# Designing a nanobody against bacterial ribosomal protein uL23

Our target is the bacterial large ribosomal subunit protein uL23: MTRLLQIIKKPLVTERATHLKASLNQYVFRVTLGASKGDIKRAVEELFKVDVSKVHTMHVRGKFRRMGNSQGAHKPDWKKAIVSVKAGQEIKFGEDVS

Our starting nanobody, numbered sequentially along its chain: QVQLQESGGGLVQAGGSLRLSCAASRSSYFYLYMNWYRQPPGMQRELVATIFYDGETDYADSVKGRFTISRDRARNTVYLQMNSLKPEDTGVYYCNADALNTRKPVLYSYWGQGTQVTVSS

Structure prediction before any mutation:
């Protein structure tokens, strides 16, 4: 459990909530830079009890274009993973509204 | 079920400091990450700081260098040290965490009730 939690850092809410989940049964995560596609697949399958059919990764550079001014000069690099889940399954998210 | 309880808010003069605390009620849950959000008067809630399971941290540009998020695992508590406070930092500060328990493969998002921070000029 602890090792798997070091691989999957967080779901990316904007992409999870709007497009990829609704259309393609895909989920987007920020993951640790050193994670392989196999590491990510195993972590998602074990944490969320789903079968992963595909993992696509992207290295996102922290060296950003200046967004019209000098906001945030040095953002660290990170890795984005797009995880496709077997048809008929889903990664379940909930919110405590109590 | 996790309960998040914020404390440490209040009234402080500009240039001053406050330390917010967020205590989580369940130590047996696995917290992927914990956040502080704030909601300024009349504005939308905005992310301020994040601490991930591995200890890495992220900050909004507006607070970088002034705010520090940290965690005490023994007390199951996350802190936000706020230094060099400005009137623009005024708002309700919310603790938020995404967590799994060992019995259900569902990632739940939990929110505290919020604590008011007011920075006077």

Every structure and outcome here is a prediction, with no experiment behind it.

## Trial 1: L107G and Y110G

We begin in the binder's CDR3 with L107G and Y110G, and the predicted loss is large. L107 normally rests against target P11 and F93, its backbone hydrogen-bonding to K92 and G94, while binder Y110 has no steady partner. With both glycines, no reliable complex emerges, plausibly because we remove a hydrophobic anchor and loosen the loop. The starting design remains our incumbent.

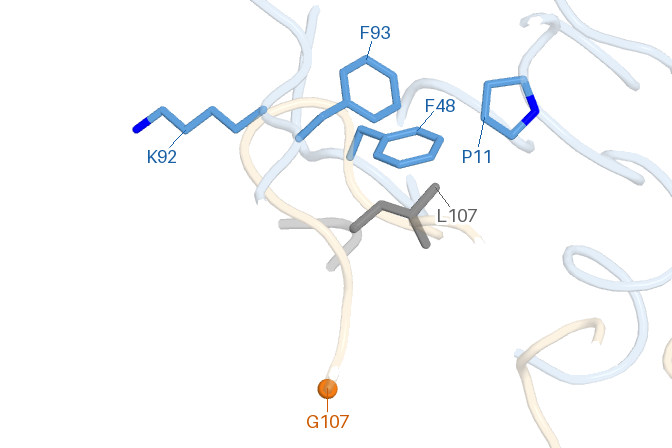
L107G laid onto the earlier pose, with the old side chain gray, the new residue orange and target P11, F48, K92 and F93 blue. The close-ups each come from a single predicted structure, whose polar contacts are dashed; some don't hold up in repeat predictions, and the text doesn't count them.

## Trial 2: F52Y and P105G

Next come F52Y in CDR2 and P105G in CDR3. Computed binding goes up, and we keep both. Tyrosine preserves the packing against target K9, K10 and R30 and adds a hydrogen bond to R30. Glycine gives up most of proline's contact with target F48 and K49, while binder T102 reaches target M1. Either replacement could explain the gain.

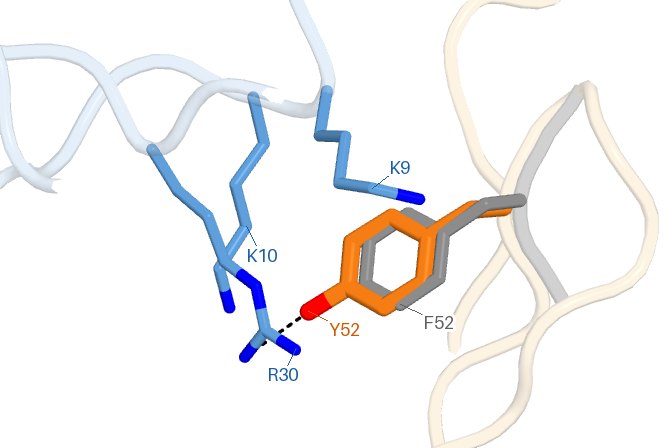
F52Y beside target K9, K10 and R30.

## Trial 3: L100V and Y110F

Within CDR3, L100V and Y110F together outperform the incumbent in silico and are carried forward. Valine retains leucine's contacts with target L47 and F48. Where tyrosine only grazes target D96, phenylalanine settles against V97, a suitably nonpolar partner. Binder F30 also gains target L47, and binder L107 gains F48, although contacts with target M1 and L5 are trimmed.

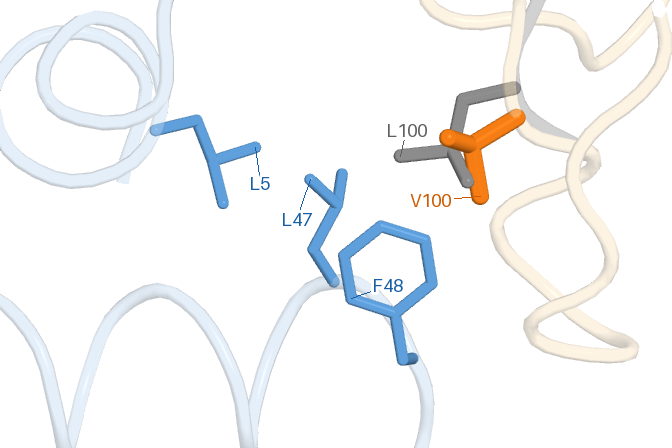
L100V beside target L5, L47 and F48.

## Trial 4: G105N and S109E

Staying in CDR3, we try G105N with S109E. The predicted effect is negative, so the incumbent stands. Asparagine hydrogen-bonds to the backbone of target L47 and touches F48 and K49. But position 109 loses its backbone hydrogen bond to target V97, and the newly gained contacts of binder F30 and L107 disappear. Those losses seem to outweigh the additions.

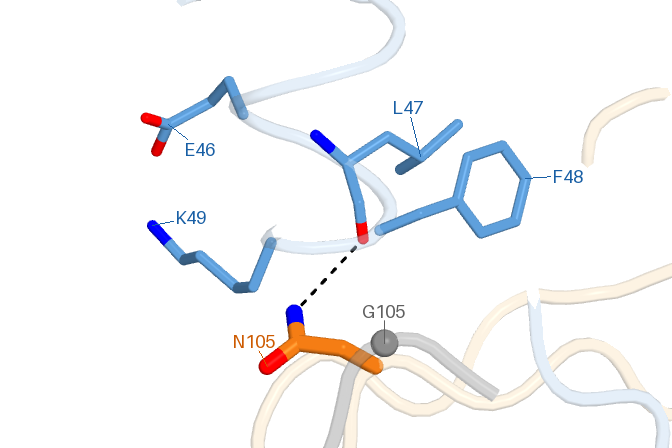
G105N beside target E46, L47, F48 and K49.

## Trial 5: G105S and L107F

Now take G105S and L107F, in the same loop. They are predicted to be severely damaging, and we discard them. The nanobody can no longer be placed with confidence. Leucine's niche among target P11, F48 and F93 may be too tight for a ring, though serine could also restrict a bend that glycine allows.

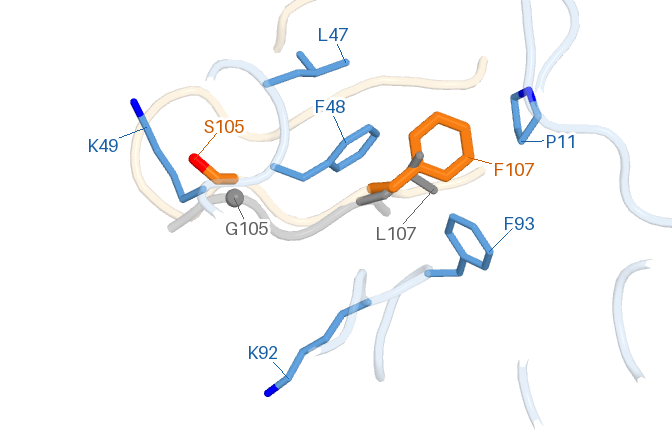
L107F and G105S with target P11, L47, F48, K49, K92 and F93.

## Trial 6: V106L and Y108H

With V106L and Y108H in CDR3, computed binding goes down, and neither stays. Histidine keeps tyrosine's contact with target G94 and adds a hydrogen bond to the E95 backbone. Leucine, however, holds only target K92, where valine also holds F93, and binder L107 loses target F48. Poorer hydrophobic packing is a likely cost.

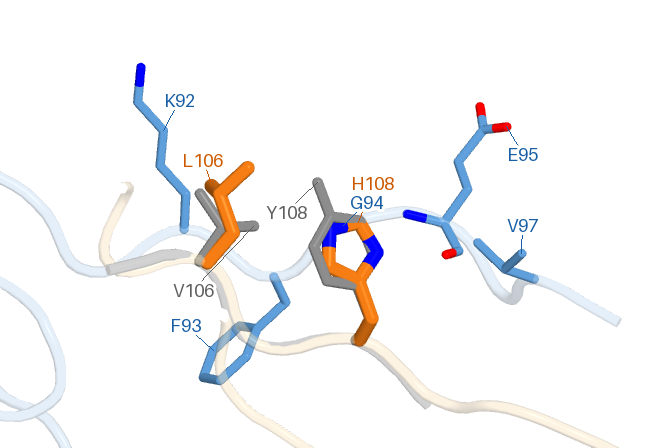
Y108H and V106L with target K92, F93, G94, E95 and V97.

## Trial 7: F30V and F110Y

We pair F30V in CDR1 with the CDR3 reversion F110Y. This variant underperforms in silico and is set aside. Valine still touches target L5 and L47, but tyrosine only brushes V97. Despite added packing by binder Y53 and T102, the hydroxyl may be unwelcome beside that nonpolar target residue.

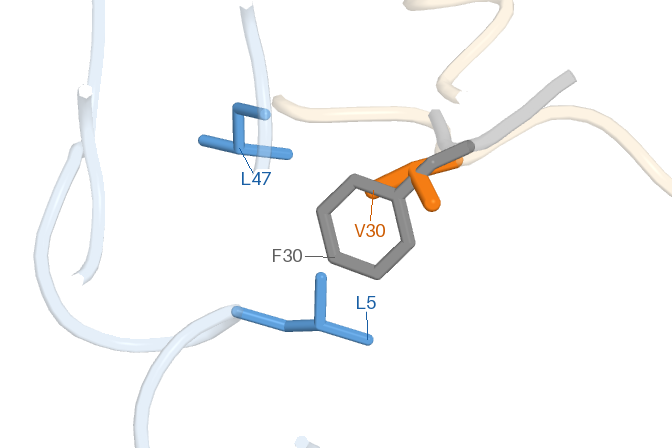
F30V beside target L5 and L47.

## Trial 8: Y52T and S109D

Y52T in CDR2 and S109D in CDR3 bring a large predicted loss, leaving the incumbent in place. Threonine scarcely reaches target K9, which the tyrosine ring lies against. Aspartate forfeits the backbone bond to target V97 and sits near D96, where like charges probably repel. Binder L107 again loses target F48.

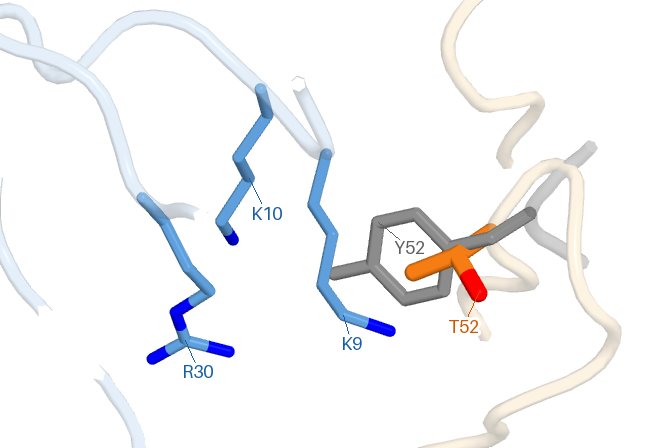
Y52T beside target K9, K10 and R30.

## Trial 9: Y53T and V100M

Here we combine Y53T in CDR2 with V100M in CDR3. Computed binding falls sharply, and we keep neither. Threonine retains target Q6 and adds a hydrogen bond to its backbone, while methionine retains target L47 and F48. Binder L107 loses F48, perhaps crowded by methionine, but the contacts don't explain so large a drop.

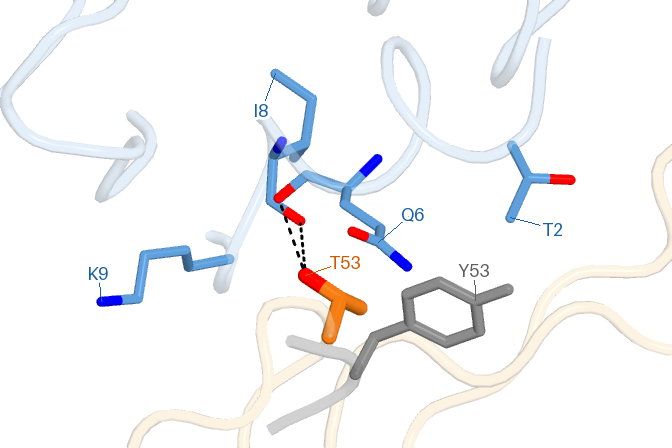
Y53T beside target T2, Q6, I8 and K9.

## Trial 10: Y53V

A single CDR2 replacement, Y53V, is predicted to be advantageous and joins the incumbent. Valine touches target Q6 as tyrosine does. Its neighbour D54 now packs against target K9 and hydrogen-bonds to T32, although binder V100 loses target L47. The smaller side chain may let CDR2 settle closer. Threonine is similarly small, so the previous result may reflect its polarity or the accompanying methionine.

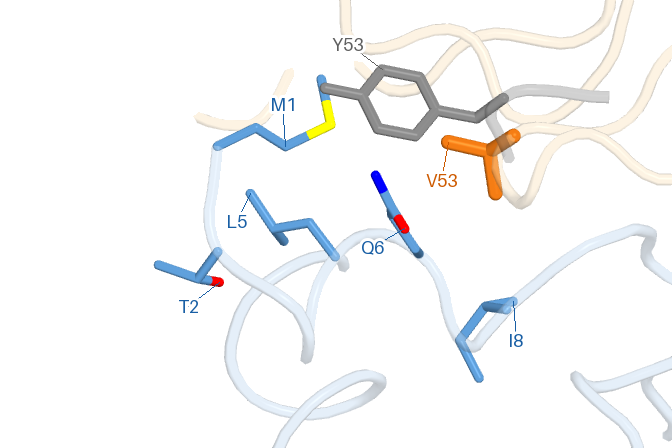
Y53V beside target M1, T2, L5, Q6 and I8.

## Trial 11: L32P and V100D

For L32P in CDR1 and V100D in CDR3, the predicted effect is strongly negative. No dependable pose is found, and the incumbent stays. Binder L32 only skims target I8, K9, P11 and L47, but proline could distort its loop. Aspartate would put a charge where valine meets the hydrophobic target F48.

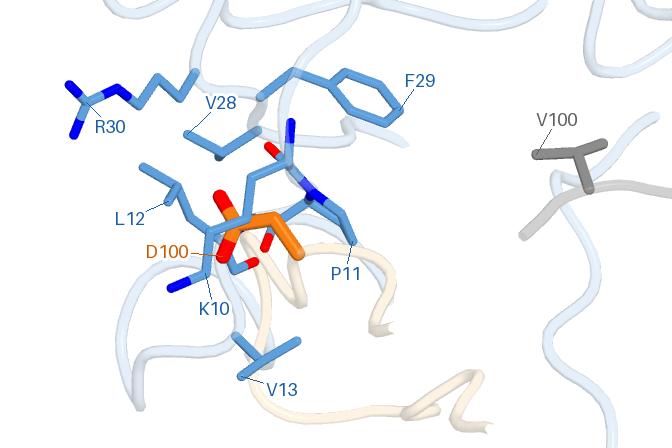
V100D laid onto the earlier pose, with target residues including K10, P11, V13 and R30.

## Trial 12: L32Y and Y108L

We try L32Y in CDR1 alongside Y108L in CDR3. The pair underperforms badly in silico and is dropped. Without a credible complex, we can only speculate: tyrosine may be too bulky at binder position 32, or leucine may poorly replace the flat ring lying against target G94.

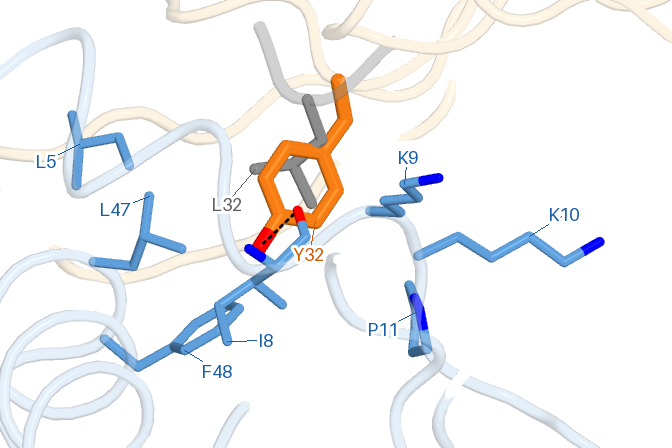
L32Y among target residues including I8, K9, P11 and L47.

## Trial 13: D54Y and E56N

Back in CDR2, D54Y and E56N are predicted to be highly damaging, so we retain the incumbent. There, both acids form salt bridges with target K9, while binder E56 also pairs with target R30 and binder D54 bonds to target T32. The variant has no convincing pose, suggesting that this basic patch needs negative partners.

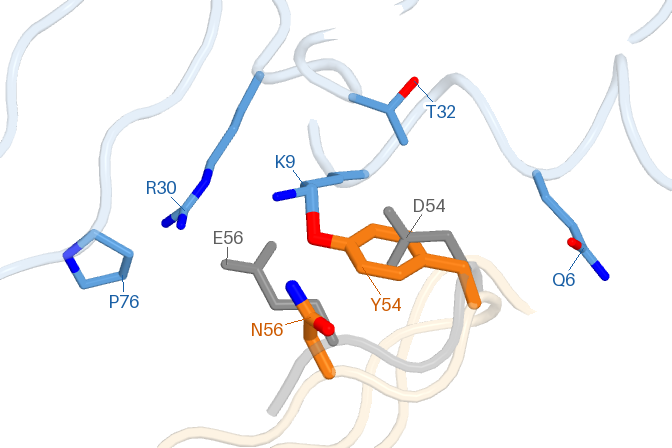
D54Y and E56N with target Q6, K9, R30, T32 and P76.

## Trial 14: Y33N and V106T

We try Y33N in CDR1 alongside V106T in CDR3. The predicted gain is large, and both enter the incumbent. Asparagine trades tyrosine's packing against target K10 for a hydrogen bond to the K9 backbone. Binder D98 now forms a salt bridge with target K10 and touches P11, while binder L32 meets target I8. Threonine keeps valine's contacts with target K92 and F93. Removing the ring may make room for a closer fit, but we cannot separate the two replacements.

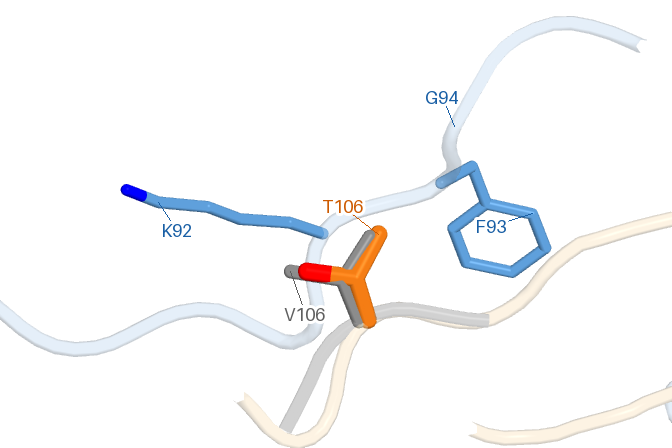
V106T beside target K92, F93 and G94.

## Trial 15: L32F and G105K

With L32F in CDR1 and G105K in CDR3, computed binding drops steeply, and both are discarded. The binder's placement becomes uncertain. Phenylalanine may overfill leucine's space against target I8, while lysine would bring bulk and positive charge near target K49 and K92.

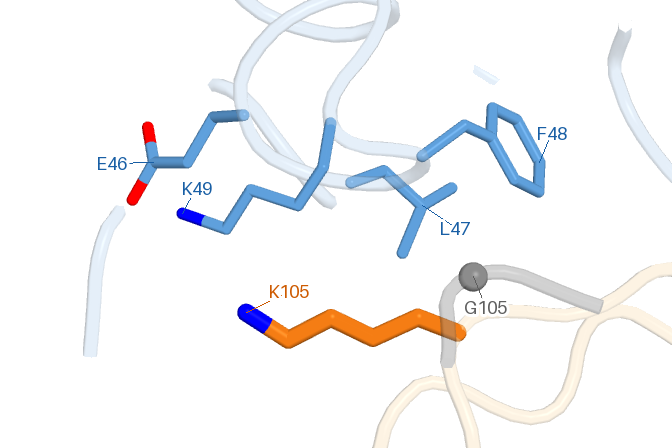
G105K beside target E46, L47, F48 and K49.

## Trial 16: F30V and R103E

F30V returns in CDR1, now with R103E in CDR3. The pair is predicted to be tolerated, with essentially no change, so the incumbent stands. Valine keeps target L47 but loses L5, and glutamate gives up arginine's faint contact with target K49. New packing by binder L32, V53 and V100 may offset these losses and that of the D98 salt bridge to target K10.

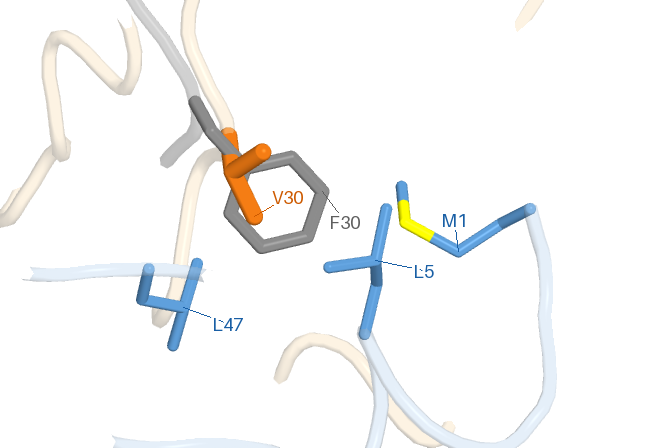
F30V beside target M1, L5 and L47.

## What uL23 wants from a binder

Our best design carries Y33N, F52Y, Y53V, L100V, P105G, V106T and Y110F, and far outperforms the start in silico, with a confidently modelled interface: QVQLQESGGGLVQAGGSLRLSCAASRSSYFYLNMNWYRQPPGMQRELVATIYVDGETDYADSVKGRFTISRDRARNTVYLQMNSLKPEDTGVYYCNADAVNTRKGTLYSFWGQGTQVTVSS

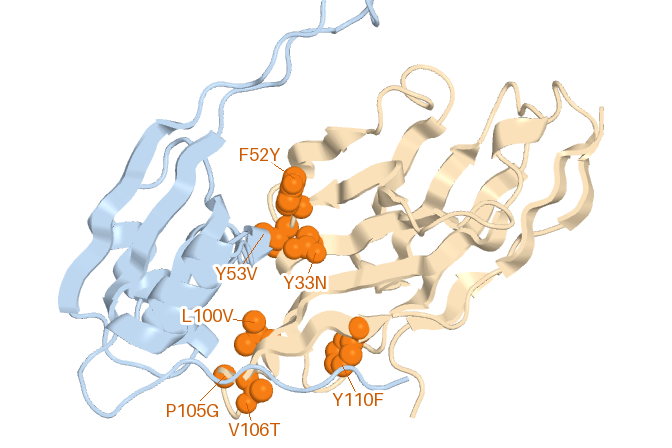
The final complex, with the target pale blue, the binder pale orange and side chains that differ from the start as orange spheres.

The predictions favor a CDR3 that combines hydrophobic packing with backbone pairing. Binder L107 sits among target P11, F48 and F93 and bonds to the backbone of K92 and G94. Around it, binder V100, T106, Y108 and F110 cover target F48, F93, G94 and V97, respectively.

Facing the target's basic K9, K10 and R30, they favor acids at binder positions 54 and 56, tyrosine at 52 and a small hydrogen-bonding residue at 33. Binder D58 and D98 add salt bridges to target K75 and K10, though the latter seems dispensable. Compact, nonpolar valine suits binder position 53, the only replacement tested alone.

The predictions argue against rings or proline at binder position 32, replacing glycine at 105 or leucine at 107, acids at 100 or 109, and neutralizing 54 and 56. Each warning comes from paired replacements, so the individual blame remains an inference.